# Nanobody edits against a CARD domain-containing protein

The target was a CARD domain-containing protein from Percomorphaceae.

Target sequence: MFDMKGEGDLKKARSGFVGGISEPVVKSLLDKLLEKKVITDSERESVDTKQNREDKARLVIDTVRKKGEAASSDMIEVLCELDPSLCEHLGLE

Starting nanobody, numbered sequentially along the chain: EVQLVESGGGLVQTGDSLRLSCAASGSTSIFLQAAWFRQAPGKQRELVARVSLSGNTDYADFAKVRFTISRDTAKQTVYLQMSSLRPEDTAVYYCAVANSRQDYWGQGTQVTVSS

This is the structural model for those sequences.
Amino acid sequence: MFDMKGEGDLKKARSGFVGGISEPVVKSLLDKLLEKKVITDSERESVDTKQNREDKARLVIDTVRKKGEAASSDMIEVLCELDPSLCEHLGLE
Amino acid sequence: EVQLVESGGGLVQTGDSLRLSCAASGSTSIFLQAAWFRQAPGKQRELVARVSLSGNTDYADFAKVRFTISRDTAKQTVYLQMSSLRPEDTAVYYCAVANSRQDYWGQGTQVTVSS
């Protein structure tokens, strides 16, 4: 049967996500997460203040993970839509 | 709400081919996994094939040579191409898809293979 994915899976994938995600994909991820109300405008703004791609990636994955299983599952779905190759590499599909 | 509609089943002869289709409607979600299962009378439902969003496939032993799963993400459709059909392939075939949270199942389509 199918395996559900959530916060623990994001935790395992954290370093690979930080190292592998591009800045354009981070931007698209933030847009989608805001649209789905997974993150707030304030949280989006906080990520946008980071100077480099890795710090943006760290903040977004940590912000979403701290919100729990539902938020984490939403992020996984969005990431896999935006970057199927990274999603596969991280074991999130 | 997601609805899955299977089609392409029917009565065929040993050695025939069939293509099953499964159309997903009512969803804006991307499905991370898609699969076909089958259930013959008196038997447990069993995996036939699955395909991930990235294109990785997994087949049951009985299907490895004769069946091909594919998907068209733009049309939100999943296919099962079945070749060299045998009477033992007679079953109800179910389409299933999953996102990160839950799976969805079709109502099934009957495939009957006569001698």
């Amino acid at each position: 049967m199918f395996d559900m994915k959530g916060e623990g899976d994001l935790k395992k994938a954290r370093s690979g996500f930080v190292g592998g995600i591009s800045e354009p994909v981070v931007k698209s991820l933030l847009d989608k997460l805001l649209e789905k109300k997974v993150i707030t405008d304030s949280e989006r703004e906080s990520v946008d203040t980071k100077q480099n791609r890795e710090d943006k990636a760290r903040l977004v994955i940590d912000t979403v993970r701290k919100k729990g299983e539902a938020a984490s599952s939403d992020m996984i779905e969005v990431l896999c839509e935006l970057d199927p190759s990274l999603c596969e590499h991280l074991g999130l599909e | 709400e997601v609805q899955l509609v299977e089609s392409g089943g029917g009565l065929v002869q040993t050695g025939d081919s069939l293509r099953l289709s499964c159309a997903a409607s009512g969803s804006t979600s991307i499905f991370l996994q898609a699969a076909w299962f089958r259930q013959a009378p008196g038997k447990q439902r069993e995996l036939v094939a699955r395909v991930s969003l990235s294109g990785n496939t997994d087949y049951a032993d009985f299907a490895k040579v004769r069946f091909t799963i594919s998907r068209d993400t733009a049309k939100q459709t999943v296919y099962l191409q079945m070749s060299s059909l045998r009477p033992e392939d007679t079953a109800v075939y179910y389409c299933a898809v999953a996102n990160s949270r839950q799976d969805y199942w079709g109502q099934g389509t009957q495939v009957t293979v006569s001698s």

All structures and binding changes here were computed, and none was checked by measurement.

## S54N

Binder S54, in CDR2, lay against target E88 and hydrogen-bonded to target E93 through both backbone and side chain. Replacing it with asparagine gave a large predicted loss, and the parent sequence was kept. The mutant could not be placed reliably on the target. Asparagine is also polar, but its longer amide may not fit where the serine hydroxyl did.

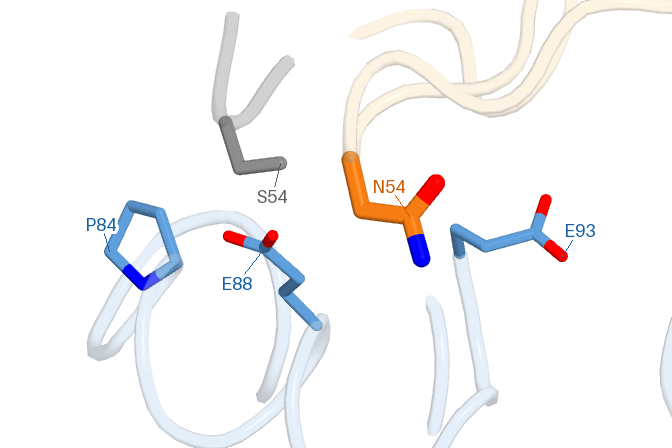
Binder edit S54N near target P84, E88 and E93, with the old side chain in gray, the new one in orange and target residues in blue. In every panel, a dashed line is a polar contact in that particular model; the text counts only contacts that most of the models share.

## S100A

In CDR3, S100 made a backbone-to-backbone hydrogen bond with target K5, rested on target S73 and hydrogen-bonded to the S73 backbone. The alanine mutant was far superior by the score and became the parent sequence. A100 gave up the S73 hydrogen bond but kept the other contacts, and it added packing and a backbone hydrogen bond to target E77. Removing the hydroxyl probably let the loop settle closer to this helix.

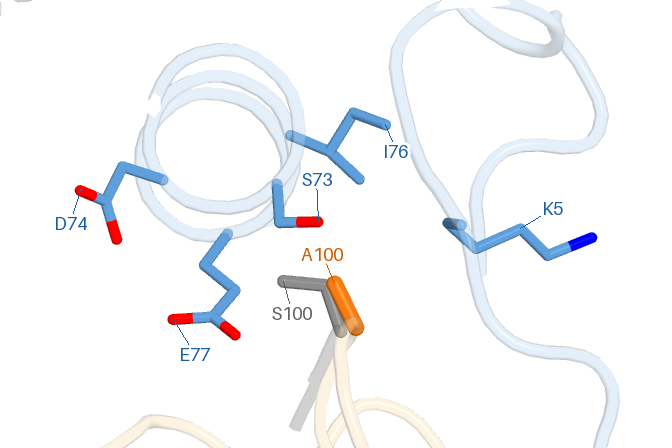
Binder edit S100A with target K5, S73, D74, I76 and E77.

## N99T and A100S

This mutant changed CDR3 residue N99, which leaned on target E77, and restored serine at A100, which touched target K5, S73 and E77. The pair was computed to be strongly unfavorable and was dropped. No dependable binding pose emerged. Undoing the alanine edit plausibly explains the loss, although the threonine's share could not be separated.

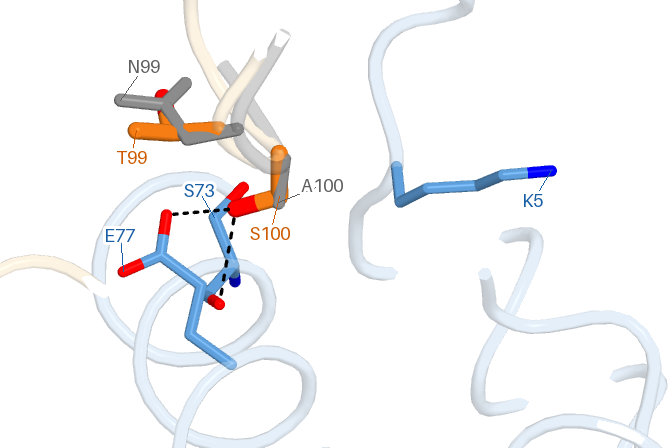
Binder edits A100S and N99T with target K5, S73 and E77.

## S54P

Proline replaced S54, the CDR2 residue that contacted target E88 and hydrogen-bonded to target E93. It was predicted to weaken binding greatly, so serine stayed. The modelled complex was too uncertain to interpret. Proline has neither a hydroxyl nor a backbone NH to offer E93, and its ring could also distort the turn.

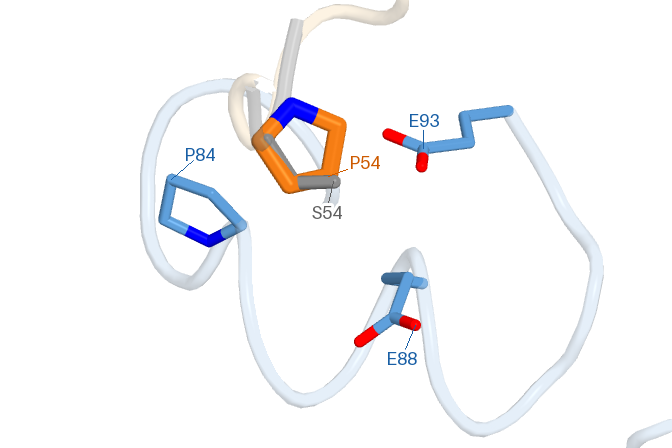
Binder edit S54P, overlaid on the parent's pose, with target P84, E88 and E93.

## D103E

D103, in CDR3, sat against target F2 before being lengthened to glutamate. The edit brought a clear predicted gain and was carried forward. E103 still touched F2, and now also reached target M1 and hydrogen-bonded to the F2 backbone. Since the charge was unchanged, the extra reach toward the target's N-terminus was the likely benefit.

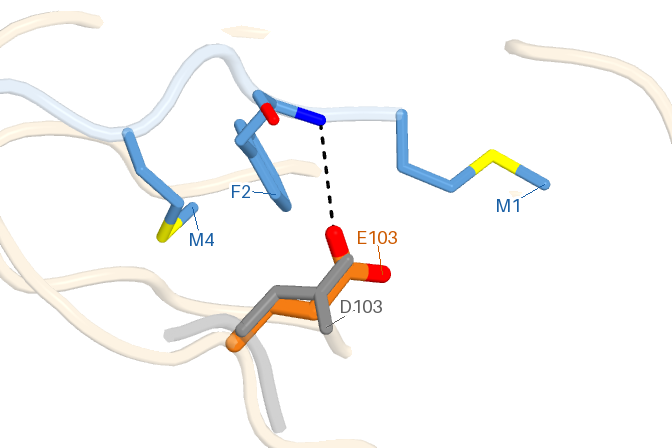
Binder edit D103E with target M1, F2 and M4.

## I30H and A35F

These edits were both in CDR1, where I30 contacted target E81 and A35 contacted target F2. Together they were predicted to be very harmful, and neither was kept. H30 stayed on E81 and added a hydrogen bond, but F35 had no lasting target contact, and binder E103 lost target M1. A bulky ring at position 35 may have crowded the space that held F2, though neither edit was tested alone.

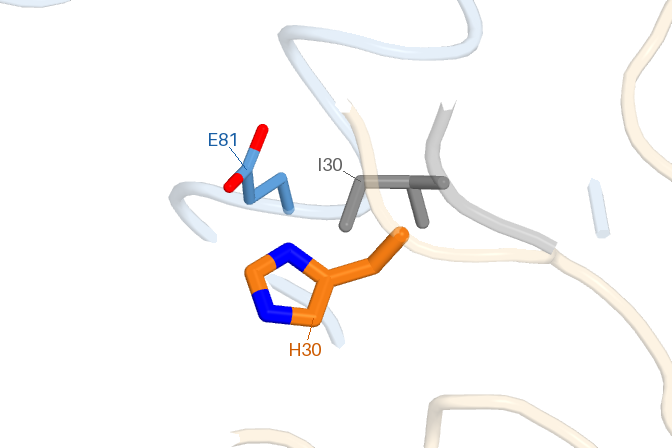
Binder edit I30H with target E81.

## S54L

Leucine was tried at S54, which in the parent sequence touched target P84 and E88 and hydrogen-bonded to target E93. The mutant was far inferior by the score and was discarded. Its placement on the target was unreliable. As with asparagine and proline, the likely problem was losing a small hydrogen-bond donor, here for a bulky nonpolar group between acidic residues.

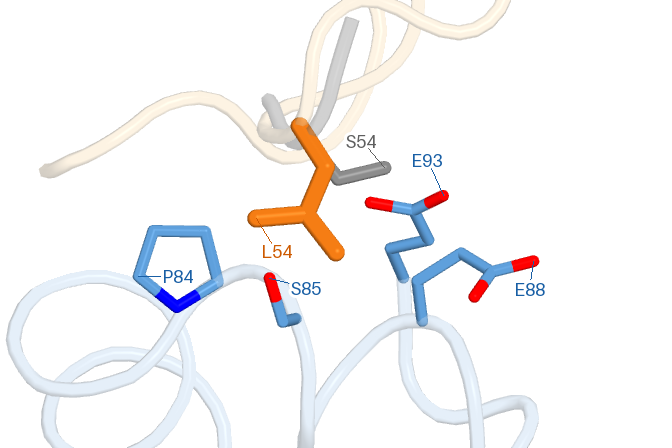
Binder edit S54L, overlaid on the parent's pose, with target P84, S85, E88 and E93.

## L53V and N99T

L53 in CDR2 rested on target C80, and N99 in CDR3 on target E77. Changing them to valine and threonine was computed to be clearly favorable, and both edits entered the parent sequence. V53 only grazed target C80, P84, C87 and E93, while T99 just brushed E77. These lighter contacts did not explain the gain, and neither edit could be credited alone. The tolerance of T99 here pointed to A100S as the likelier culprit in the earlier pair.

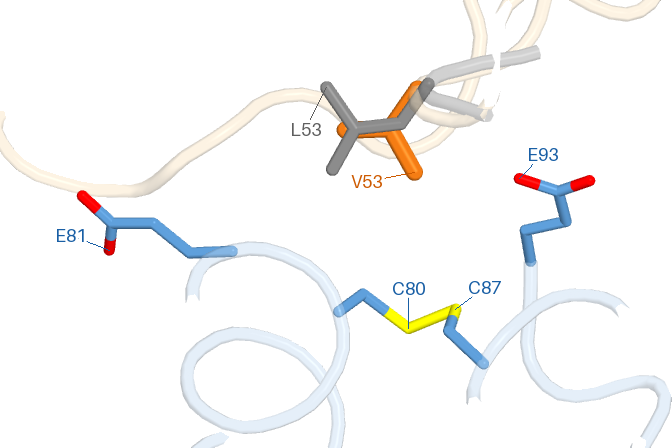
Binder edit L53V with target C80, E81, C87 and E93.

## R101L

R101, in CDR3, lay along target A70 and S73. Leucine in its place produced a large predicted loss, so arginine remained. The mutant had no well-defined pose. Arginine had formed a salt bridge with target D74 in the starting model, so its positive charge may suit this acidic area even when that bridge is absent.

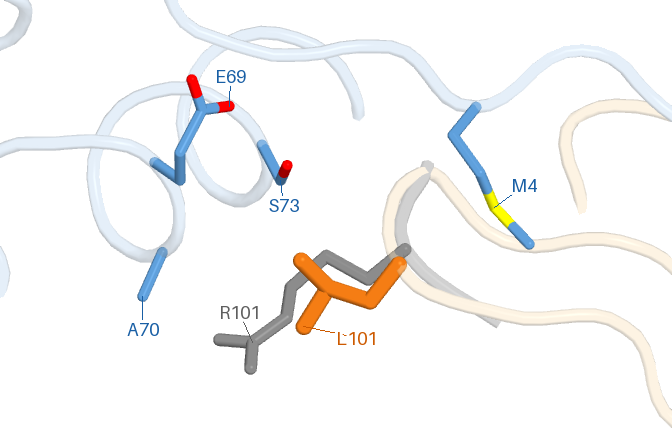
Binder edit R101L, overlaid on the parent's pose, with target M4, E69, A70 and S73.

## A100L

A100 was nestled against target K5, S73 and E77, with backbone hydrogen bonds to K5 and E77. Enlarging it to leucine was predicted to weaken binding severely, and the edit was rejected. No trustworthy complex was obtained. The site probably has room for a methyl group but not for a large branched side chain, which would push the loop off its backbone partners.

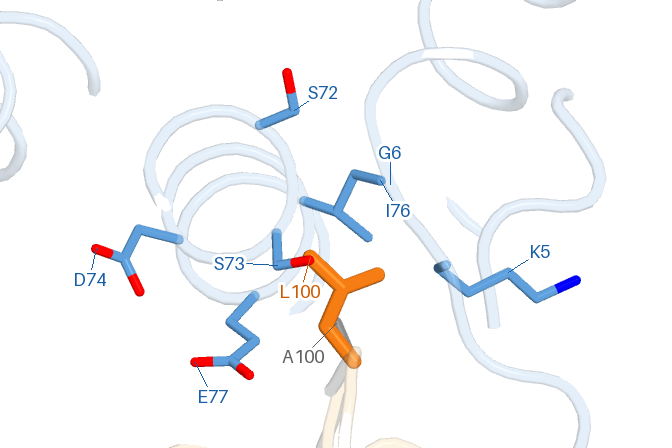
Binder edit A100L, overlaid on the parent's pose, with target K5, G6, S72, S73, D74, I76 and E77.

## I30P and A100P

Prolines replaced I30 in CDR1, which touched target E77 and E81, and A100 in CDR3, which touched target K5, S73 and E77. The mutant was plainly inferior by the score, leaving the parent sequence unchanged. P30 retained only E81, while binder S29 picked up E77. P100 kept its packing and the K5 hydrogen bond and reached target I76, but lost the backbone hydrogen bond to E77. Proline's missing NH may account for part of the loss, though P30 could also have contributed.

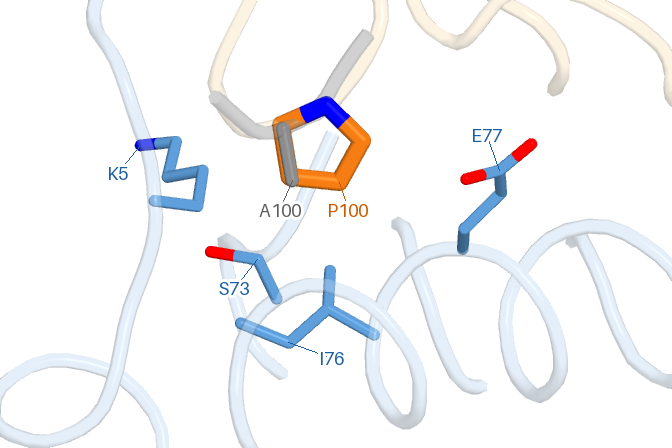
Binder edit A100P with target K5, S73, I76 and E77.

## Q102W

Q102, in CDR3, made only glancing contact with target M4. Tryptophan there was computed to be highly unfavorable and was not retained. The mutant's binding position was left uncertain. So faint an original contact offered little explanation, but the large ring may have disturbed the loop or the target's nearby N-terminus.

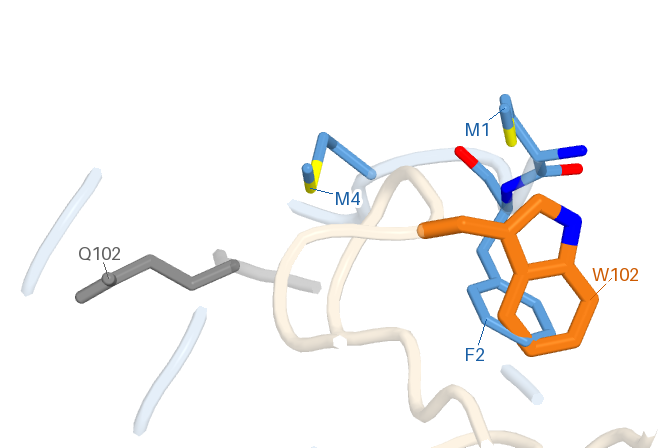
Binder edit Q102W, overlaid on the parent's pose, with target M1, F2 and M4.

## A34K and S52F

A34 in CDR1 had no consistent target contact, while S52 in CDR2 touched and hydrogen-bonded to target E93. The two edits were predicted to be clearly helpful, and the mutant became the parent sequence.

K34 also stayed off the target, and F52 lay against E93 without a hydrogen bond. Binder F37 gained contact with target F2, and binder V53 settled onto target C80. Meanwhile binder Q33 lost its contact with E93, N56 its hydrogen bond to E93, and S54 its contact with target P84. Better nonpolar packing may have outweighed these losses, and lysine's charge may have suited the acidic target, but the two edits were not separated.

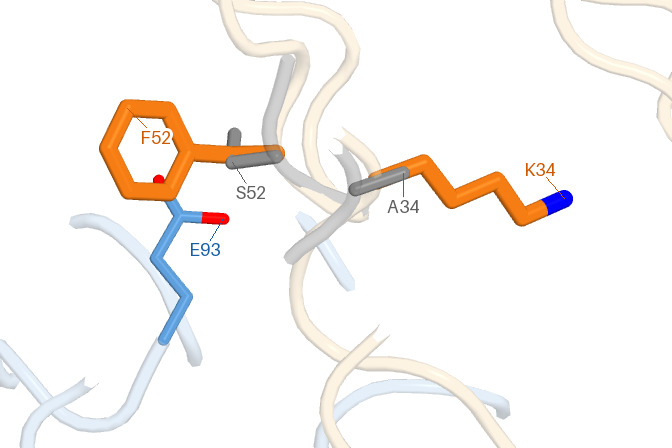
Binder edits S52F and A34K with target E93.

## E103L

E103 in CDR3 contacted target M1 and F2 and hydrogen-bonded to the F2 backbone. Leucine was predicted to be harmless but no improvement, so glutamate was kept. L103 touched only F2. Binder A100 also lost its packing on target K5, R101 lost target A70, and W105 lost target M1. Nonpolar contact with the F2 ring may have compensated, suggesting that a negative charge was not essential here.

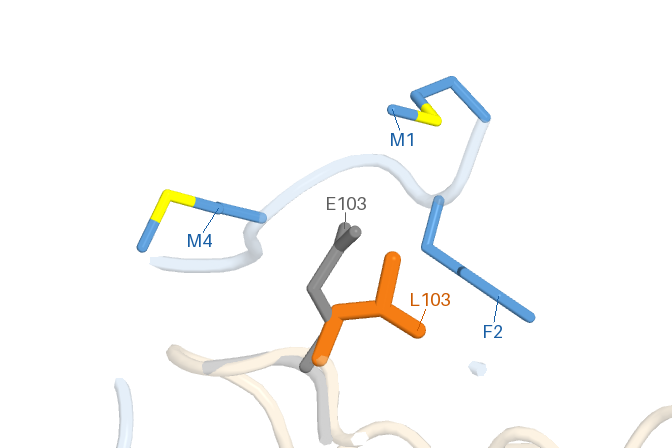
Binder edit E103L with target M1, F2 and M4.

## S54A and N56L

Both edits were in CDR2, where S54 touched target E88 and hydrogen-bonded to target E93, and N56 hydrogen-bonded to E88. The outcome was a large predicted loss, and both were discarded. A54 contacted target P84 and E88 and kept the backbone bond to E93, but the side-chain bond was gone. L56 scarcely reached E88, and binder V53 lost its packing on target C80. A salt bridge between binder R101 and target D74 appeared, but apparently could not offset removing the donors that faced the glutamates.

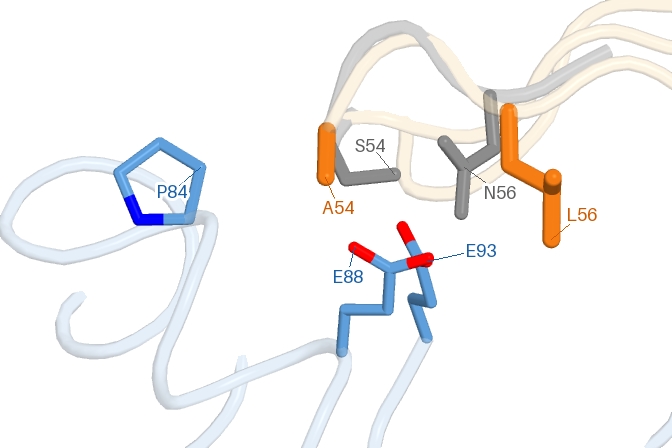
Binder edits S54A and N56L with target P84, E88 and E93.

## F52S and A100S

The starting serines were restored at F52 in CDR2, which lay on target E93, and A100 in CDR3, which touched target K5, S73 and E77. This mutant was far inferior by the score, and the parent sequence stood.

Binder S52 and N56 hydrogen-bonded to E93, and binder R101 formed a salt bridge with target D74. S100 added hydrogen bonds to E77 and the S73 backbone but no longer packed on K5. The richer polar network did not explain the loss, although burying polar groups carries a cost in shed water. The result agreed with the earlier preference for A100, without isolating either edit.

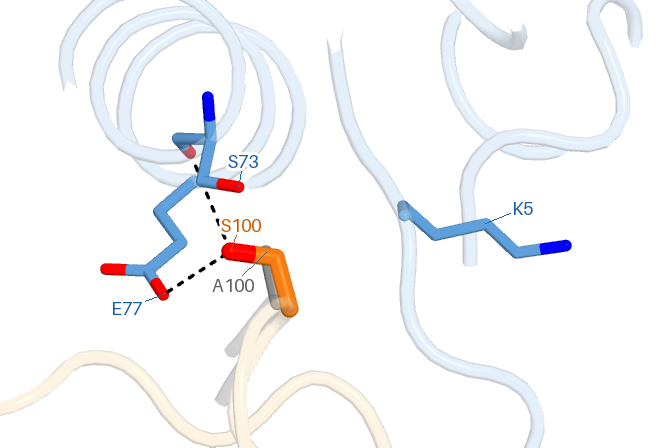
Binder edit A100S with target K5, S73 and E77.

## The resulting design

The best design carried A34K, S52F, L53V, N99T, S100A and D103E. It was far superior to the start by the score, and its interface was modelled with confidence.

Final sequence: EVQLVESGGGLVQTGDSLRLSCAASGSTSIFLQKAWFRQAPGKQRELVARVFVSGNTDYADFAKVRFTISRDTAKQTVYLQMSSLRPEDTAVYYCAVATARQEYWGQGTQVTVSS

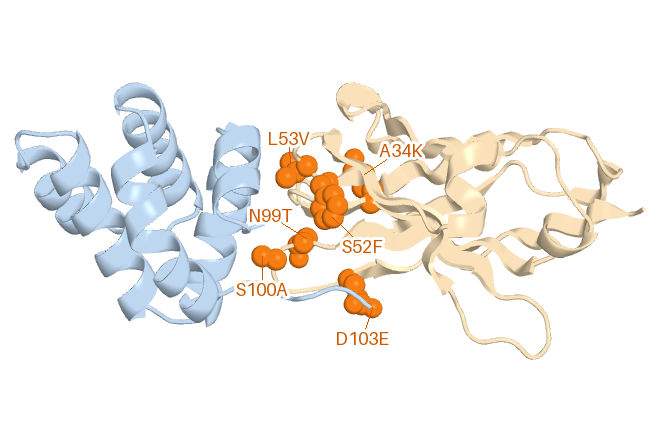
The whole final complex, with the target in pale blue, the binder in pale orange and side chains that differ from the start as orange spheres.

## What this target wants from a binder

The predictions favored enclosing the target's N-terminal M1 and F2 with binder Q33, A35, F37, A96, A98, E103 and W105. Position 35 probably needs to stay small. At position 103, glutamate was preferred to aspartate, and leucine did about as well.

At target K5, S73 and E77, the predictions favored alanine at binder position 100, small and nonpolar with its backbone free to hydrogen-bond. Next to it, R101 on target A70 and S73 was preferred to leucine. Binder I30, L32 and V53 supplied nonpolar contact along target E77, C80 and E81.

At target E88 and E93, the favored arrangement was compact hydrogen-bond donors, binder S54 and N56, with F52 (introduced alongside K34) resting on E93. The predictions argued against replacing S54, against bulk at positions 100 and 102, and against assuming that extra hydrogen bonds make a better design.